# Editing a Minibinder Against an Archaeal Nucleotidyltransferase

Target, an archaeal nucleotidyltransferase: MRALMKKEVIEALKLIGRKLNDKGIKWMVVGGTSLALQGVDVESHDIDILTDKKGAFKIAELLKEYEVGPARFKRSKLFRSYLSEFEIKGVKVEVMGDLEAKMGGKWVRVKVIPHESVEVEGVEIPVSPLREQLKAYEMLGREKDEEKIRKIREKLEKCPHESWPE

Starting binder: MDDENEPVEAELTPAEFMRALREDNLEAFRAIAEGPPIEGADARLARALRRAFGLLDEDEEQQ

Predicted starting complex, target first:
Amino acid sequence: MRALMKKEVIEALKLIGRKLNDKGIKWMVVGGTSLALQGVDVESHDIDILTDKKGAFKIAELLKEYEVGPARFKRSKLFRSYLSEFEIKGVKVEVMGDLEAKMGGKWVRVKVIPHESVEVEGVEIPVSPLREQLKAYEMLGREKDEEKIRKIREKLEKCPHESWPE
Amino acid sequence: MDDENEPVEAELTPAEFMRALREDNLEAFRAIAEGPPIEGADARLARALRRAFGLLDEDEEQQ
């Protein structure tokens, strides 16, 4: 199995985990780094974190020395979120609090599900579950995602540990 | 901290969220699925959603 995670991404993840863990912050790593952490053969360049509003401001406080963009509410016609940006050891980190879209005249929020984690050299890192990411890819139905979908399915088959149906 | 008082109706997992968009806001679903043909805040936030769901295009991953 080929390791696709750069040393600087691993070091940034450990720093983030050490600062955020055990502070009552609900957060999880999402995106390509979440896939790579769970053993999917994809490149990992940036760290993307999903959290709630309270978490977004707490994270901005704890990571203030790395701040590139302060925690700010961004709203458009279709979407809204509290966004902030950091650079840690040369790695771009984006934090999204209360990430929401308008549906049928109402705002609906993406749920933070920090029930699964990966241990990165002694530091627990909560991650978005592979099954959720797979389902999202399948919903889009884009041909260019077929290889990534295949890699995710292969990882899930090779780890036949039963998923909790929650 | 704008618009804090607008209520949220539900919290959905990534898969549930994408299904609900497809059913109830096709414009938003397409903004996420087809990439950013639109500009401004909607394009940036759609890209953030794609990142959150692990759905980045190859060219977006190079940025």

All structures and changes in binding described here were predicted by computer, not measured in the laboratory.

## E4D, G54L and L56T

The binder edits E4D, G54L and L56T left the ranking essentially unchanged, so the starting design remained the current lead. L54 kept glycine's backbone hydrogen bond to target Y137 and now also rested against that residue, while D4 reached target F73 and Y82. These gains may have been offset at binder D42, which lost its hydrogen bonds to the target backbone.

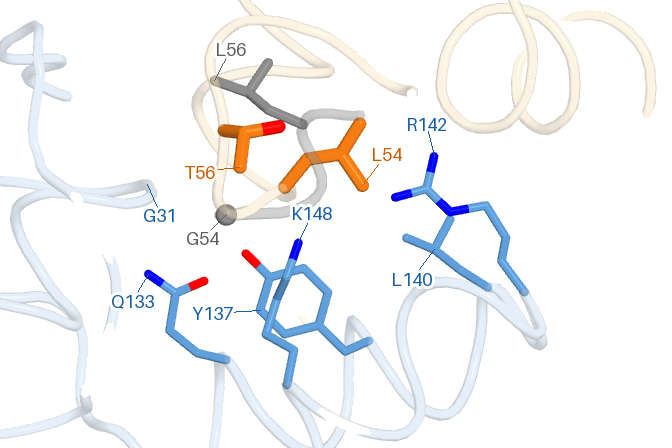
G54L and L56T near target Y137, R142 and K148, with old side chains gray, new ones orange and target residues blue. In every panel, a dashed line is a polar contact in that particular model; only those that persist from model to model count as bonds in the text.

## F17Y, A33W and L55Y

With F17Y, A33W and L55Y, the candidate ranked worse. Y17, in the first helix, kept phenylalanine's contacts and added hydrogen bonds to the backbone of target A101 and V108. However, W33 and Y55 gave up backbone hydrogen bonds to target R142, and Y55 left target Y137 and L140. The bulky rings may have fitted that patch poorly.

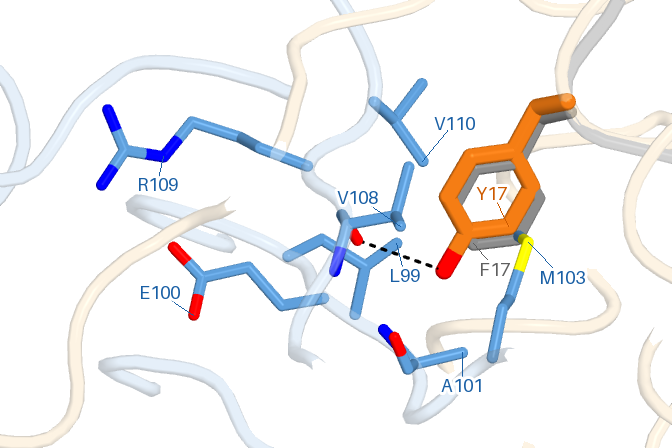
F17Y among target A101, M103, V108 and V110.

## E4P, P14M and A15G

The predicted effect of E4P, P14M and A15G was positive, and this candidate became the current lead. At the start of the first helix, M14 touched target E132 as proline had, while G15 kept the backbone hydrogen bond to it but lost target K135. P4 only grazed the target. Binder F53 newly met target A136, suggesting a small resettling, though the contacts gave no clear explanation.

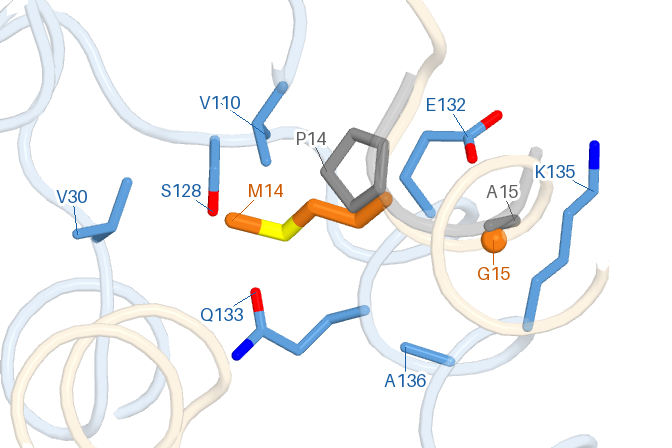
P14M and A15G beside target E132, K135 and A136.

## E6Q, N25D and L56P

The candidate carrying E6Q, N25D and L56P scored below the current lead. Neutral Q6 lost glutamate's salt bridge to target R75 and its hydrogen bond to target W107. D25 lost the hydrogen bond to the backbone of target K102, plausibly because aspartate lacks asparagine's side-chain donor. Either loss could have mattered, whereas P56 made only glancing contact.

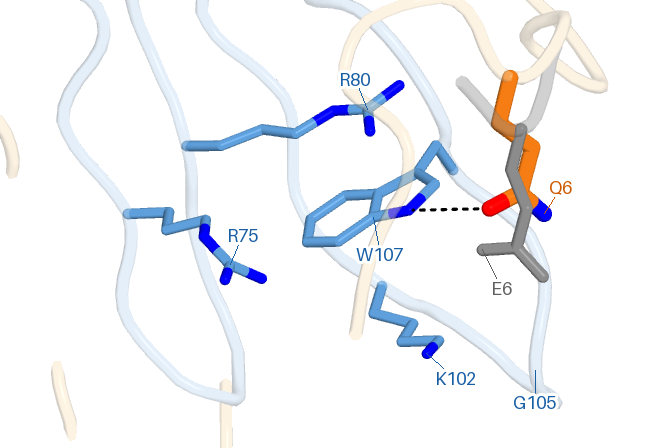
E6Q near target R75, R80 and W107.

## E9A, I32L and L49T

E9A, I32L and L49T together were predicted to give tighter binding and were carried forward. A9 surrendered a salt bridge to target K106 but preserved backbone pairing with target W107. L32 and T49, in the second and third helices, still lay against target F79. Binder R44 gained a salt bridge to target E94, so the benefit may have been indirect.

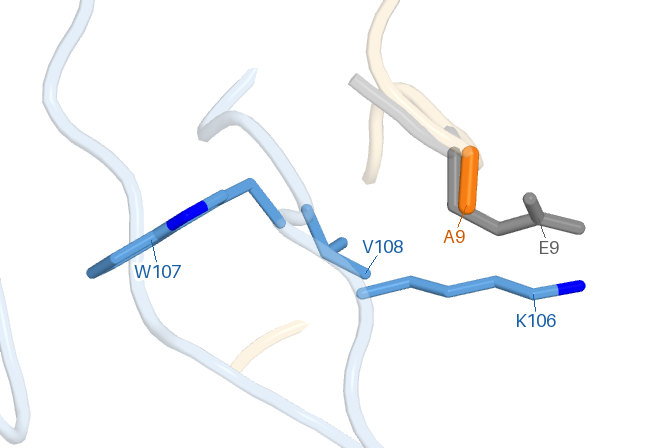
E9A alongside target K106, W107 and V108.

## L12A, E27R and A52G

After L12A, E27R and A52G, the candidate ranked far worse. In the binder's strand, A12 kept its backbone pairing with target R109 and K111 but no longer reached target V108. R27 replaced a salt bridge to target K77 with a like charge. G52 retained its backbone bond to target G31, although glycine tends to loosen helices. All three changes could have contributed.

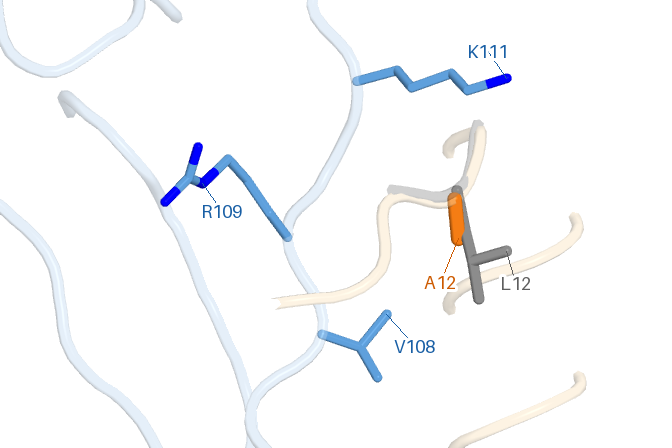
L12A opposite target V108, R109 and K111.

## D2H, L45I and E61S

D2H, L45I and E61S had no clear predicted effect and were not kept. H2 traded contacts with target K102 and W107 for target F73. I45, in the third helix, stayed against target K74, F79 and R80, so either isomer appeared to fit. Position 61 remained peripheral.

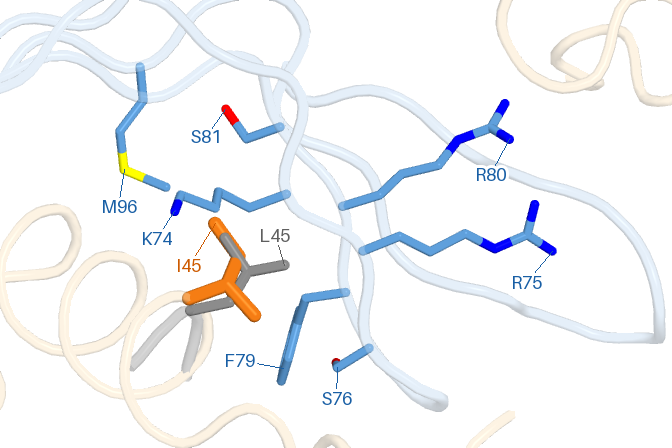
L45I among target K74, F79, R80 and S81.

## A10S, M14R and A28V

The combination of A10S, M14R and A28V scored far below the current lead. No reliable bound arrangement emerged, leaving the cause unresolved. Previously, binder A10 had paired with the backbone of target R109, M14 had brushed target V110 and E132, and A28 had sat against target L78 and F79. Arginine's charge or valine's branching may have been hard to accommodate.

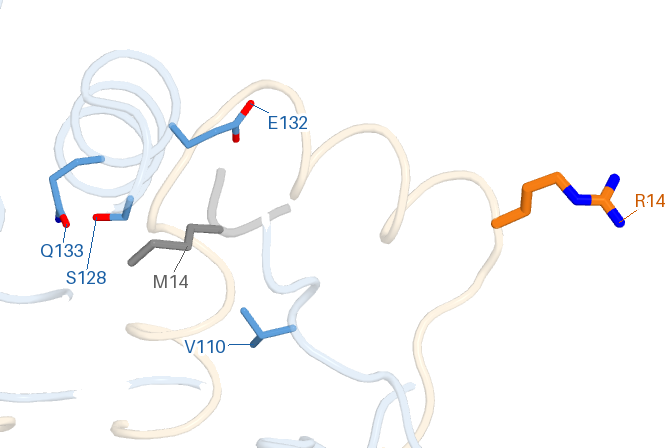
M14R, laid onto the earlier design's pose, near target V110, S128, E132 and Q133.

## D2Y, R19T and F29V

With D2Y, R19T and F29V, the candidate ranked level with the current lead and was set aside. Y2 lost its hold on target K102 and W107, but binder E6 took up both partners, perhaps compensating. T19 still met target M139. The smaller V29 withdrew from target M139 and L140 without an evident net cost.

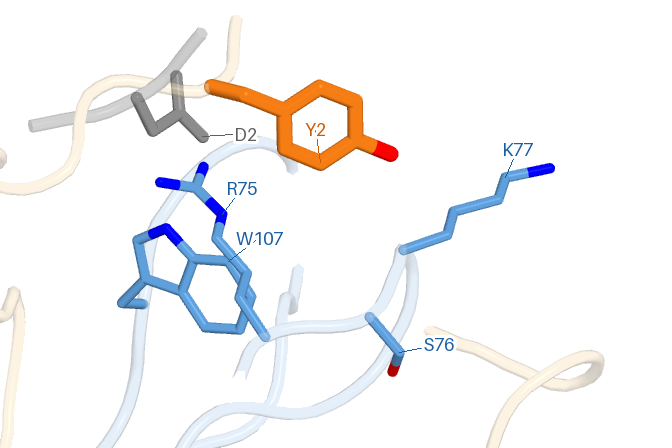
D2Y near target R75 and W107, with the old binder laid onto the new pose.

## V8K, A9D and F17M

V8K, A9D and F17M made little predicted difference and were dropped. K8 and D9 largely disengaged from the target, and backbone pairing with target W107 disappeared. M17 preserved most of phenylalanine's contacts, including target M103, V108 and V110, suggesting that a flexible hydrophobic chain could occupy this site.

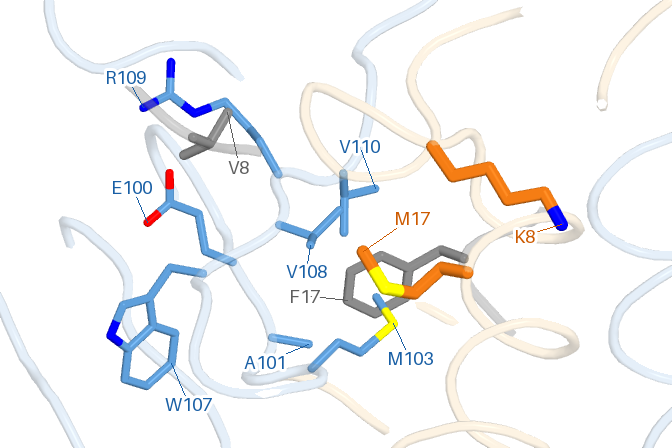
F17M and V8K near target E100, M103, W107 and V108.

## R19E, A33R and L56P

The ranking hardly moved with R19E, A33R and L56P, and the current lead stood. E19 added a salt bridge to target K135. R33 exchanged a backbone hydrogen bond to target R142 for bonds to the backbone of target L140 and G141, while P56 stayed clear. The new polar contacts brought no net advantage, possibly because water competed for them.

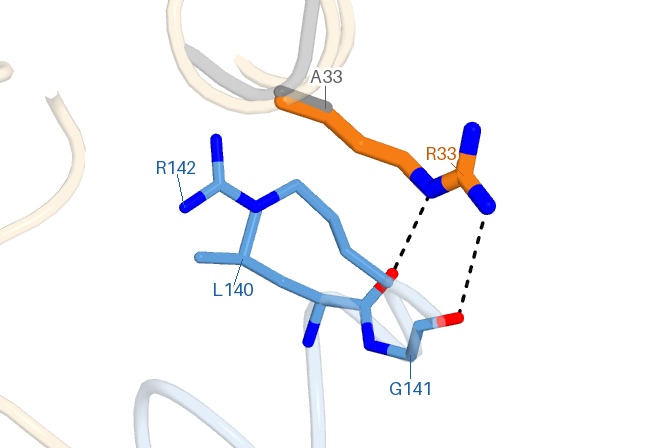
A33R beside target L140, G141 and R142.

## A9L, L12K and G54D

The predicted effect of A9L, L12K and G54D was neutral, so none was retained. L9 and K12 preserved the backbone pairing, and K12 still covered target V108, presumably with its hydrocarbon stem. D54, just beyond the third helix, added a side-chain hydrogen bond to target Y137 and a salt bridge to target K148. Its companions may have masked a benefit.

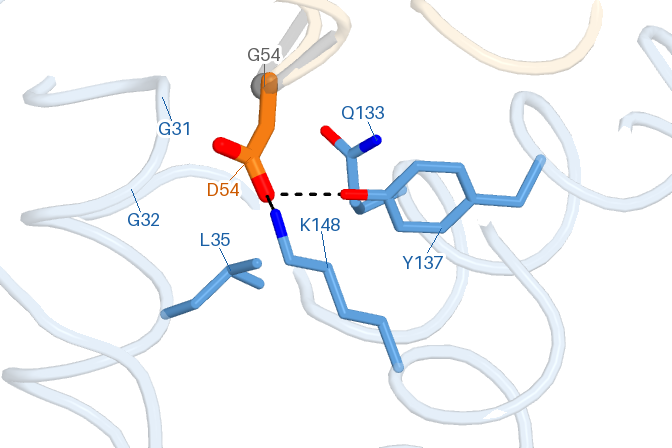
G54D among target G31, L35, Y137 and K148.

## F17M, R44H and R51Y

The candidate with F17M, R44H and R51Y was predicted to bind more weakly. M17 kept the existing contacts and had been tolerated earlier, pointing toward the third helix. There, H44 lost salt bridges to target E85 and E94, and Y51 lost those to target D46, D48 and E94. This acidic patch probably preferred positive charge.

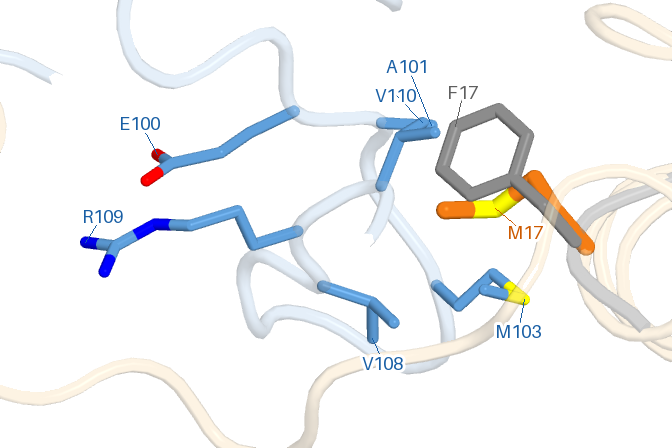
F17M against target A101, M103, V108 and V110.

## M1Q, A9E and L32I

M1Q, A9E and L32I had a negative predicted effect. Q1 lost methionine's contact with target R75. E9 and I32 restored the starting residues without changing partners, and the salt bridge to target K106 did not return. Binder A33 and G54 lost backbone hydrogen bonds to target R142 and K148, hinting at a subtle shift that no single edit explained.

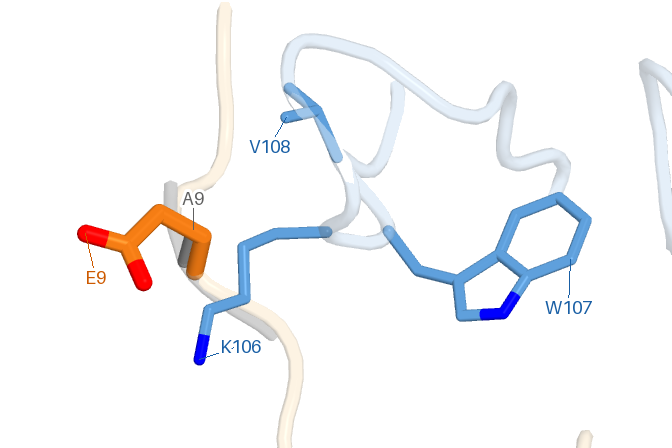
A9E next to target K106, W107 and V108.

## E39P, A46L and G54D

With E39P, A46L and G54D, the candidate scored above the current lead and replaced it. D54 again engaged target Y137 and K148 and nestled against target G31 and L35. L46 offered target F79 a larger hydrophobic side chain, while P39, away from the interface, may have stiffened its loop. Because G54D had also appeared in a neutral candidate, it could not take sole credit.

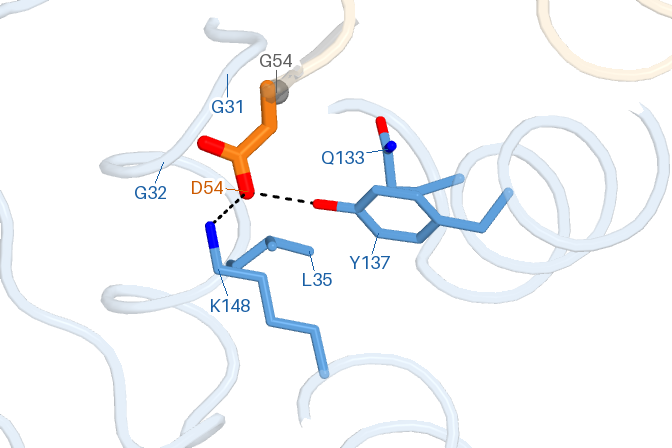
G54D near target G31, L35, Y137 and K148.

## A9M, L12M and R44K

A9M, L12M and R44K produced a candidate that ranked far worse, with no dependable model of the complex. Binder positions 9 and 12 had paired with the target backbone, and R44 had formed a salt bridge to target E85. These earlier contacts did not explain so large a fall from fairly conservative edits.

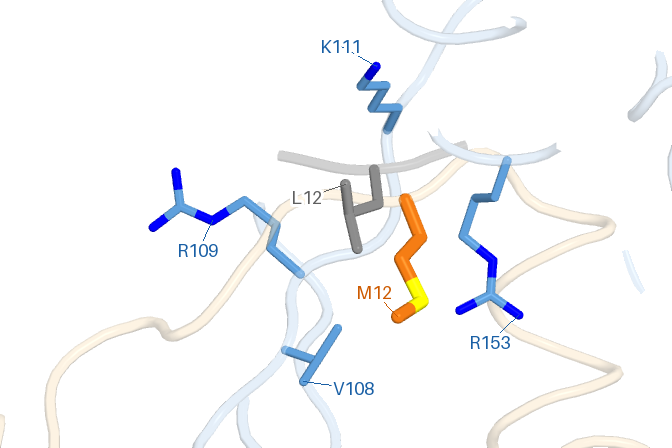
L12M near target V108, R109 and K111.

## What the target asked of a binder

The best design combined E4P, E9A, P14M, A15G, I32L, E39P, A46L, L49T and G54D. It ranked far better than the start, with a confidently predicted interface.

Final binder: MDDPNEPVAAELTMGEFMRALREDNLEAFRALAEGPPIPGADARLLRATRRAFDLLDEDEEQQ

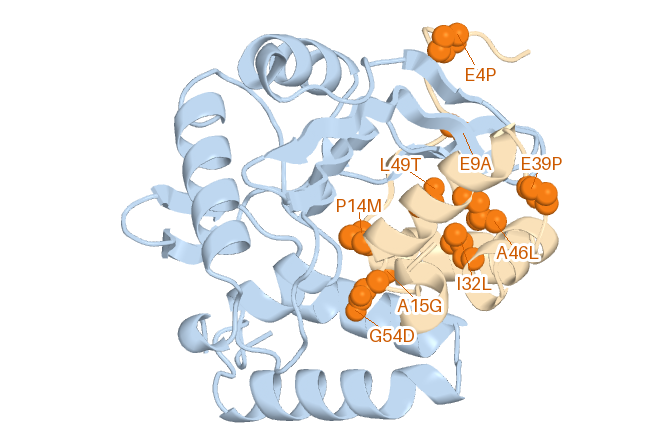
The final complex, with the target pale blue, the binder pale orange and side chains that differ from the start as orange spheres.

The predictions favored backbone pairing between binder positions 9–12 and target W107, R109 and K111, with a side chain at 12, such as leucine, that reached target V108. Hydrophobic side chains carried much of the rest: binder F17 and L21 against target M103, binder M18 and L55 around target L140, and binder A28, L32, L45 and L46 around target F79.

The favored polar residues complemented their surroundings: binder R44 and R51 at the target's acidic patch, E27 by target K77, N25 at the backbone of target K102, and D54 by target Y137 and K148.

Because edits came in groups, the cautions remain tentative. The predictions argued against neutralizing binder positions 44 and 51, placing large rings at 33 and 55, or combining a shortened residue 12 with reversed charge at 27 and glycine at 52. Extra hydrogen bonds and salt bridges did not by themselves ensure a better rank.